User: Which surface does this minibinder cover on its target, a nuclear transport factor 2 family protein from Alphaproteobacteria?

Target: MRAEEYEARLRDAMLRGAVTELDELLSDDLIFTNQDGMRLSKSDDLAAHASGMLKIHTLDNCGAPEFRHLADATVVRIETEVTGSFDGQPFSGFFAYTRIWHREDERWKIIAGHCSPVTSGR

Starting binder: DLAEKFKEELKHMSKEEAVRLFFRLMRAYRYIEEEERRHHHHGGGGREFREAKEILRELFRVIFRYIRDRFFSDRRDFNEFLRWIASFLPL

Folding the sequences together gives this model.
């Protein structure tokens, strides 16, 4: 199964707040760094979705995603327009993501990523 | 009152410490959600779980407002602050 299909599953799981599926898509050893250089864990991400405080309403790609395929990994660069709410407070914005998918047995999991907001859509 | 004591503790925290505490409380919330589901089949009262969750939500709001007011005070746009919050999450 290709990483493109896993990216679609990730998007769907976030829109549904499907914590069990997000758990399957994220490595237990996830290395995630945000725009401030802070490291976040898989447990942090799952807790945000499970709390019910974070809701994702829409996720729309801005332009074509970029894929770099390796033997057991795929690097994805994608820009996404996001709308959602956090504790009932609506937000919208554009985010640039780099994600690294790694094949673990017969499944792909995100092992690393970075997110920065961008000031305008593309 | 618990919220006021919590605010006093926050004054001694760096931005990173406050954010990590925020996510730690969210993990505690997830744990309570999981425990509530495990006890659903026993007809056990949801009151204690609801009360614990409400306390955690109040603490979330205190930290949320603290981070906004302390570290985003020159930015009054809730949307920009919330976009920053969202940047902590893998999507």
């Amino acid at each position: 199964m290709r990483a493109e299909e896993y990216e679609a599953r990730l998007r769907d799981a976030m829109l549904r707040g499907a914590v069990t599926e997000l758990d399957e898509l994220l490595s237990d050893d996830l290395i995630f760094t945000n725009q401030d250089g802070m490291r976040l864990s898989k447990s942090d991400d799952l807790a945000a979705h499970a709390s019910g405080m974070l809701k994702i309403h829409t996720l729309d790609n801005c332009g074509a995603p970029e894929f770099r395929h390796l033997a057991d990994a795929t690097v994805v660069r994608i820009e996404t327009e996001v709308t959602g709410s956090f504790d009932g407070q609506p937000f919208s914005g554009f985010f640039a993501y780099t994600r690294i998918w790694h094949r673990e047995d017969e499944r792909w999991k995100i092992i690393a990523g970075h997110c920065s907001p961008v000031t305008s859509g593309r | 009152d618990l919220a006021e004591k919590f605010k006093e503790e926050l004054k001694h925290m760096s931005k990173e410490e406050a954010v990590r505490l925020f996510f730690r409380l969210m993990r505690a919330y997830r744990y309570i959600e999981e425990e509530e589901r495990r006890h659903h089949h026993h007809g056990g009262g949801g009151r204690e779980f609801r009360e614990a969750k409400e306390i955690l939500r109040e603490l979330f709001r205190v930290i949320f407002r603290y981070i906004r007011d302390r570290f985003f005070s020159d930015r009054r746009d809730f949307n920009e602050f919330l976009r920053w919050i969202a940047s902590f999450l893998p999507l």

Expert: Binder helix 2 lies across the target's Met38, Leu40 and the helix around Ala47. Helix 3 meets target Met53 and Phe86, while helix 4 and the tail reach strands bearing Phe32, Phe91 and Phe95. All structures and binding effects here are model predictions, untested by experiment.

User: The first trial changes the binder's lysine 15 to histidine, tyrosine 29 to arginine and asparagine 79 to leucine. What happens?

Expert: It underperforms in silico, and no reliable complex emerges. Originally, Lys15 forms a salt bridge with target Asp36, Tyr29 touches target Ser51, and Asn79 grazes the target. Histidine, usually neutral, may forfeit that bridge, but no mutation can be singled out.

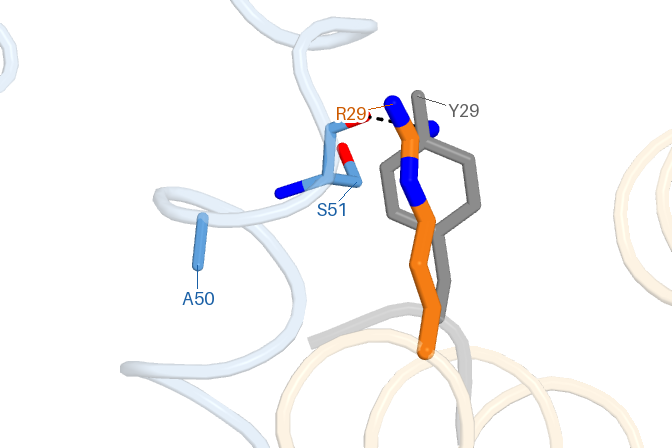
Tyrosine 29 to arginine near target Ala50 and Ser51, with the old side chain gray, the new orange and target residues blue. Here and below, any dashes link polar atoms that lie close in one sampled model; some don't hold up in repeat predictions, and the text doesn't count them.

User: What about phenylalanine 64 to arginine?

Expert: This is predicted to weaken binding. Phe64 rests against target Phe86, and with arginine the binder's placement becomes uncertain. A charge probably substitutes poorly for that ring-to-ring contact.

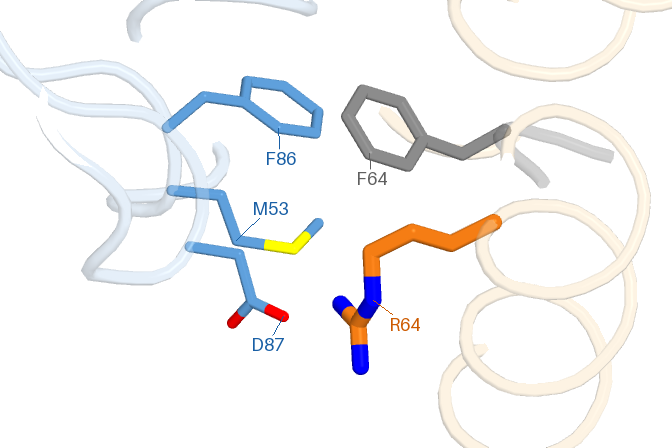
Phenylalanine 64 to arginine beside target Met53, Phe86 and Asp87.

User: And phenylalanine 88 to tyrosine?

Expert: Predicted binding is about unchanged, so the parent stays. The ring still meets target Asn34, Met38 and Leu40, and tyrosine adds hydrogen bonds to target Asn34 and Asp36. These may only repay the cost of taking its hydroxyl out of water.

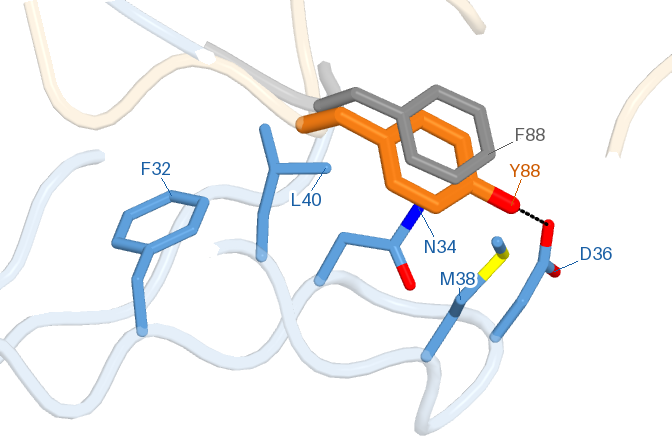
Phenylalanine 88 to tyrosine among target Asn34, Asp36, Met38 and Leu40.

User: How do arginine 27 to methionine, tyrosine 29 to phenylalanine and leucine 89 to tyrosine fare together?

Expert: They underperform in silico, leaving no trustworthy pose. Methionine cannot keep Arg27's salt bridge to target Asp44, phenylalanine lacks Tyr29's hydroxyl near target Ser51, and tyrosine may crowd Leu89's place beside target Leu54. Any of these could contribute.

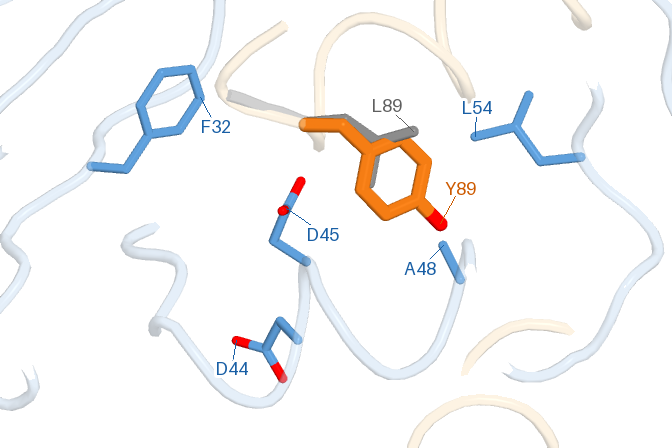
Leucine 89 to tyrosine near target Asp44, Asp45, Ala48 and Leu54.

User: What does arginine 30 to valine do?

Expert: It is predicted to strengthen binding, and this design becomes the parent. Arg30 lies along target Leu46, Ala47 and Ala50, whereas valine sits against Ala47, Ala50 and Ser51. A compact nonpolar group plausibly suits these small helix residues better than a long, charged one. Binder Ser87 also gains a hydrogen bond to target Asn34.

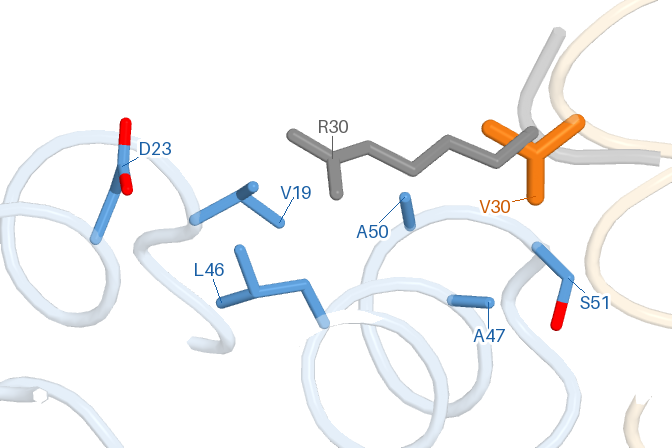
Arginine 30 to valine against target Leu46, Ala47, Ala50 and Ser51.

User: And phenylalanine 23 to leucine?

Expert: Leucine underperforms the parent in silico. Phe23 covers target Leu40 and Asp44, which the smaller side chain only brushes, and binder Ser87 loses its new hydrogen bond. The ring's reach appears to matter.

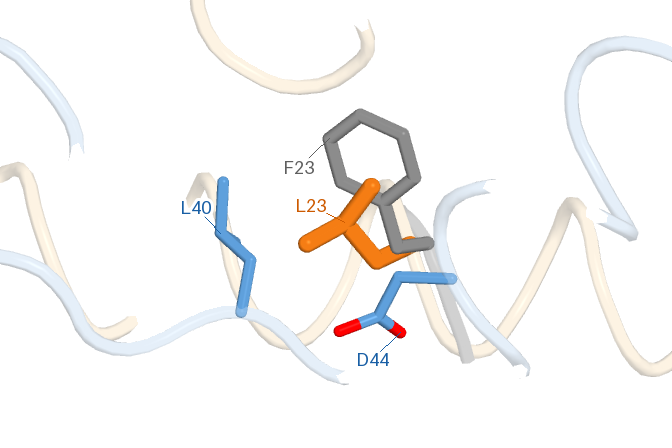
Phenylalanine 23 to leucine beside target Leu40 and Asp44.

User: What comes of leucine 82 to methionine, alanine 86 to proline and leucine 91 to isoleucine?

Expert: Weaker binding is predicted. Binder Met82 retains target Gln89 and Phe91, and Pro86 adds target Phe95. At the tail, Ile91 keeps target Met14 but trades Ile56 and Tyr97 for Arg99 and Ile110. Proline lacks a backbone amide hydrogen and may strain helix 4, though its effect is not isolated.

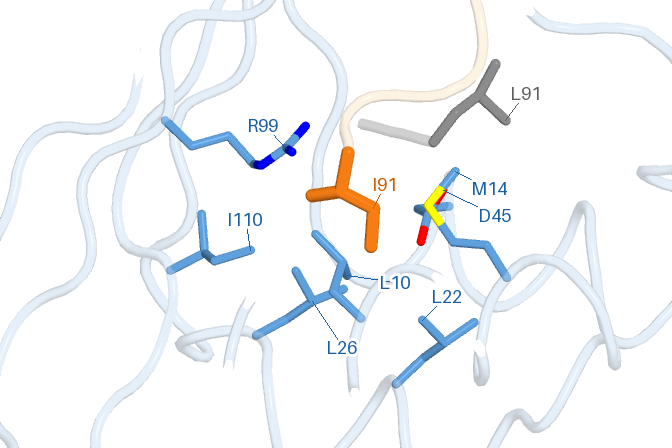
Leucine 91 to isoleucine near target Met14, Arg99 and Ile110.

User: What about proline 90 to methionine?

Expert: Methionine outperforms proline in silico and is carried forward. Pro90 touches target Phe32 and Asp45. Met90 keeps Phe32, extends to target Tyr97, Arg99 and Ile110, and hydrogen-bonds to Asp45 through its backbone. Its neighbours gain backbone bonds to Tyr97. A longer side chain and freer backbone probably help the tail settle into this pocket.

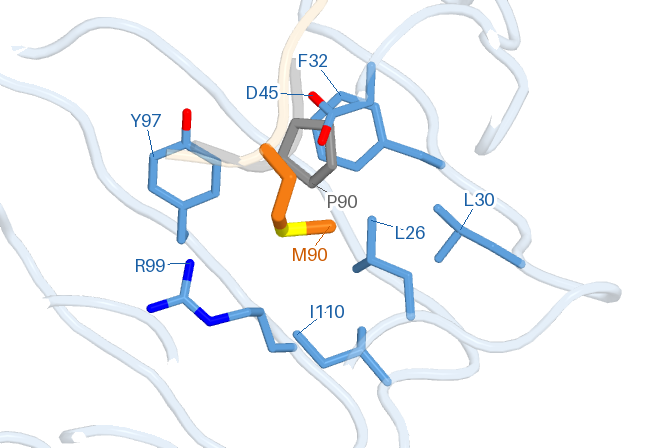
Proline 90 to methionine among target Phe32, Asp45, Tyr97, Arg99 and Ile110.

User: And leucine 91 to valine?

Expert: This is predicted to weaken binding sharply. Leu91 contacts target Met14, Ile56, Val82 and Tyr97. Valine moves to target Leu26, Phe32, Asp45 and Ile110, while binder Met90 takes over Ile56 and Val82. The tail rearranges, but its new contacts do not explain so large a drop.

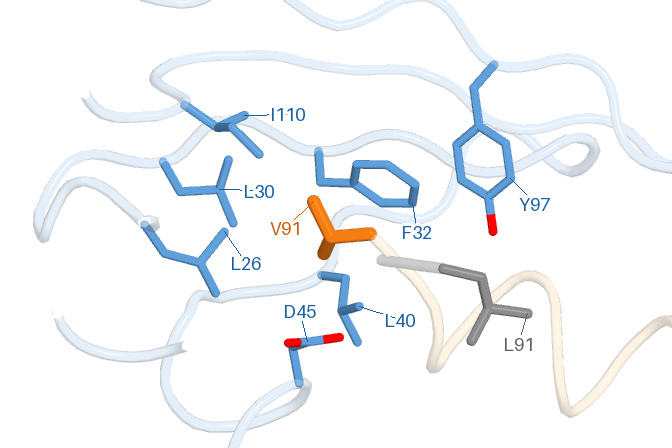
Leucine 91 to valine near target Leu26, Phe32, Asp45 and Ile110, with the old binder laid onto the new pose.

User: How about phenylalanine 78 to arginine, alanine 86 to valine and phenylalanine 88 to serine?

Expert: The combination outperforms in silico and becomes the parent. Binder Arg78 gives up the contact with target Gln89. Val86 reaches target Phe95 as well as Phe91, and Ser88 leaves target Met38 but keeps Leu40 and hydrogen-bonds to Asn34. Fuller packing at 86 and a small polar group at 88 may both help, though neither appears alone.

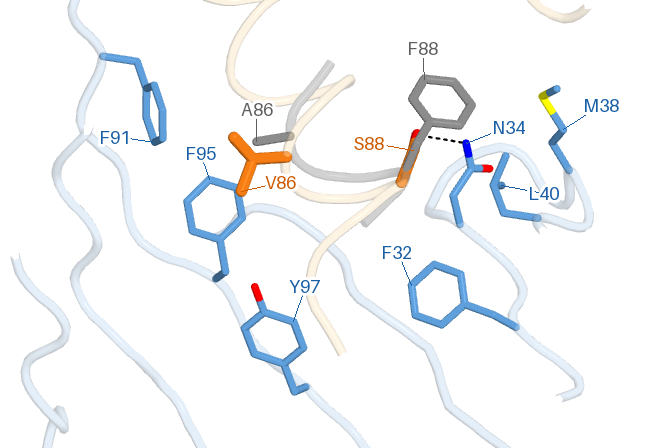
Phenylalanine 88 to serine and alanine 86 to valine near target Asn34, Leu40, Phe91 and Phe95.

User: What happens with valine 19 to alanine, leucine 89 to valine and leucine 91 to valine?

Expert: Together they are predicted to strengthen binding, and all carry forward. Binder Ala19 keeps target Met38, and Val89 keeps target Asp44 and Ala48. In this parent, Leu91 already sits by target Leu26, Leu30 and Phe32. Val91 stays there, adds target Asp45 and Ile110, and makes backbone hydrogen bonds to Asp45 as well as Arg99. Valine's earlier penalty may therefore depend on its surroundings, although the credit here cannot be divided.

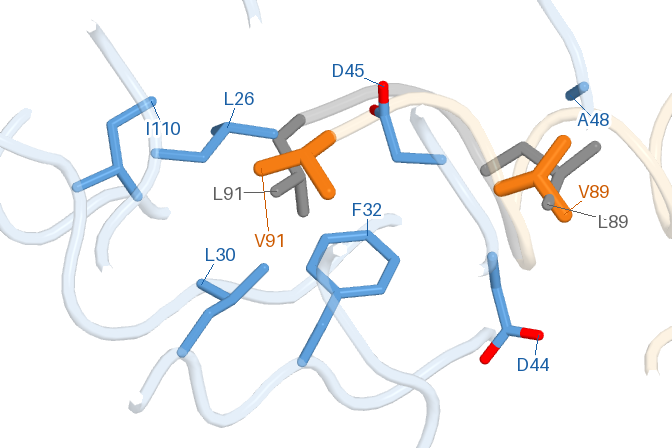
Leucine 91 to valine and leucine 89 to valine near target Leu26, Phe32, Asp44, Asp45 and Ala48.

User: And methionine 26 to glutamine, alanine 28 to glutamate and leucine 82 to isoleucine?

Expert: That set underperforms in silico. Binder Gln26 gains a hydrogen bond to the backbone of target Ala48 but loses target Phe86. Position 28 stays off the interface, and Ile82 exchanges target Gln89 for Phe86. A polar amide may be unwelcome in methionine's greasy niche, but the other mutations could share the blame.

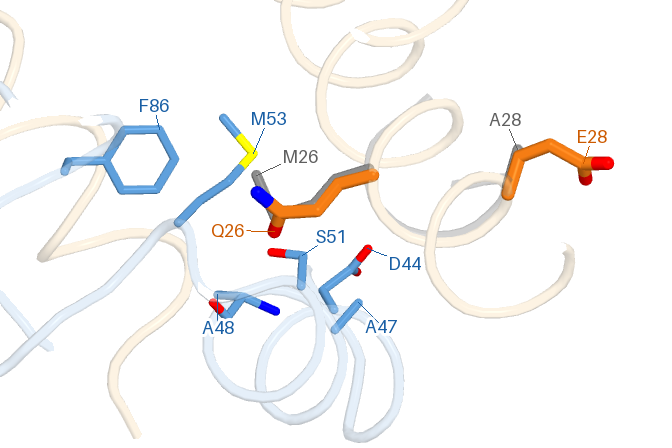
Methionine 26 to glutamine and alanine 28 to glutamate, with target Ala47, Ala48, Met53 and Phe86.

User: What about lysine 15 to arginine, phenylalanine 22 to leucine and phenylalanine 60 to methionine?

Expert: Binding is predicted to weaken. Binder Arg15 preserves the salt bridge to target Asp36, but Leu22 loses target Phe86, and Met60 loses target Met53 and Phe86. Removing these rings together probably leaves that hydrophobic patch poorly covered.

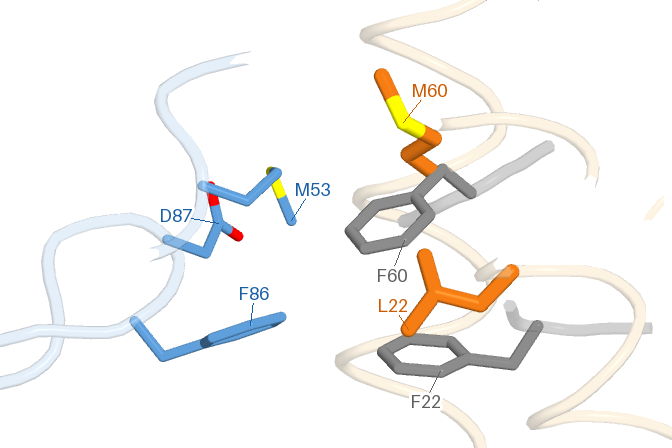
Phenylalanine 60 to methionine and phenylalanine 22 to leucine near target Met53 and Phe86.

User: How does valine 30 to tyrosine compare?

Expert: It underperforms the parent in silico. Tyrosine keeps target Ala47 and Ala50 but loses Ser51. Like the original arginine, it may be too large to sit snugly on this helix.

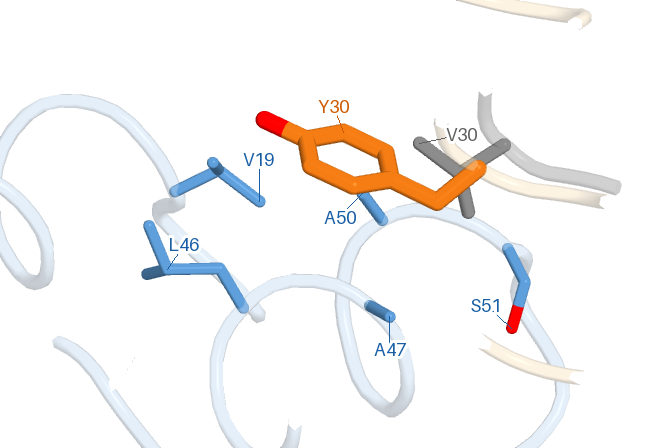
Valine 30 to tyrosine beside target Ala47, Ala50 and Ser51.

User: And valine 30 to tyrosine combined with phenylalanine 60 to methionine and leucine 82 to isoleucine?

Expert: Much weaker binding is predicted. Binder Tyr30 again misses target Ser51, while Met60 loses target Phe86 and only skims Met53. Ile82 keeps leucine's partners, but binder Met26 also lets go of Phe86. The drop exceeds that for tyrosine alone, suggesting an added cost from one or both of the other mutations.

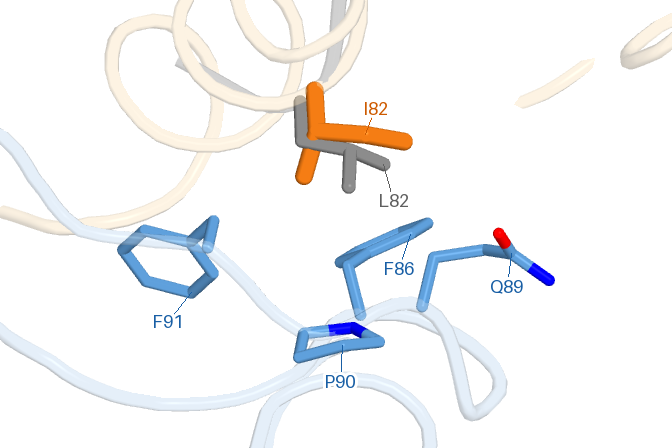
Leucine 82 to isoleucine near target Phe86, Gln89 and Phe91.

User: What about histidine 12 to glycine, phenylalanine 60 to methionine and tyrosine 66 to phenylalanine?

Expert: The design is about level with the parent in silico, and the parent stays. Binder positions 12 and 66 make no lasting target contact before or after. Met60 again loses target Phe86 and hardly reaches Met53. Phe60 thus seems replaceable here, so its loss alone may not explain the earlier declines.

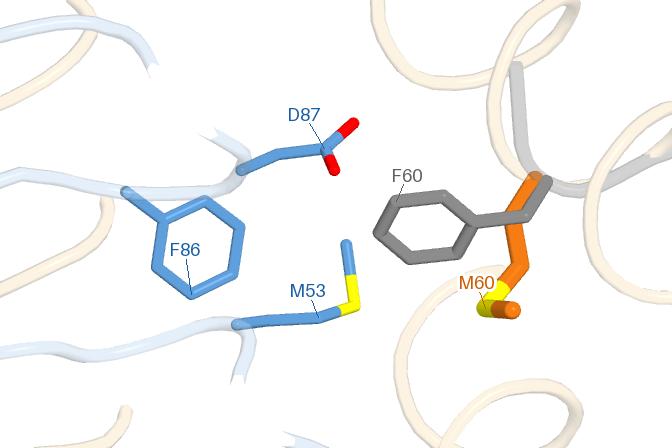
Phenylalanine 60 to methionine near target Met53, Phe86 and Asp87.

User: Which design is best overall, and what does this target want?

Expert: The best comes from the eleventh trial. It far outperforms the starting binder in silico and has a confidently predicted interface, with new residues Ala19, Val30, Arg78, Val86, Ser88, Val89, Met90 and Val91.

Final binder: DLAEKFKEELKHMSKEEAARLFFRLMRAYVYIEEEERRHHHHGGGGREFREAKEILRELFRVIFRYIRDRFFSDRRDRNEFLRWIVSSVMV

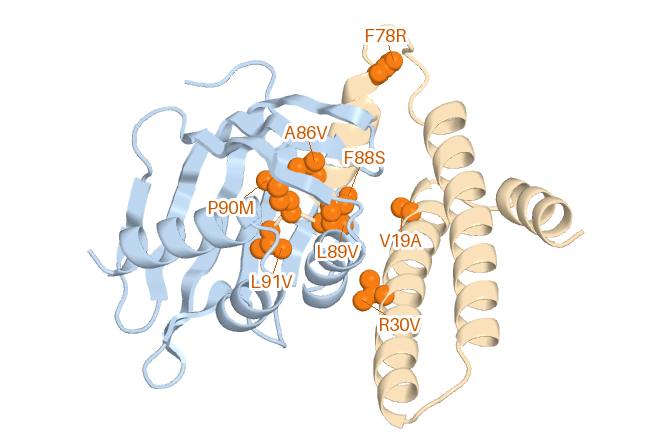
The final complex, with the target pale blue, the binder pale orange and side chains that differ from the start as orange spheres.

The clearest preferences, each from a single mutation, are for compact valine at binder position 30 against target Ala47 and Ala50, phenylalanine at 23 over target Leu40, phenylalanine rather than arginine at 64 beside target Phe86, and methionine at 90. That methionine ends up among target Met14, Ile56, Val82 and Tyr97, with tail backbone bonds to target Asp45, Tyr97 and Arg99.

More tentatively, the predictions favor hydrophobic binder residues at 22 and 26 around target Phe86, valine at 86 against target Phe91 and Phe95, and serine at 88 beside target Asn34. Positive charges at binder positions 15 and 27 complement target Asp36 and Asp44. Valine at 91 fits beside target Phe32, but fares well only with accompanying mutations.

The predictions disfavor bulk at binder position 30, a smaller side chain at 23, and removing the rings at 22 and 60 together. An extra hydrogen bond, as with binder Tyr88 or Gln26, does not by itself promise stronger predicted binding.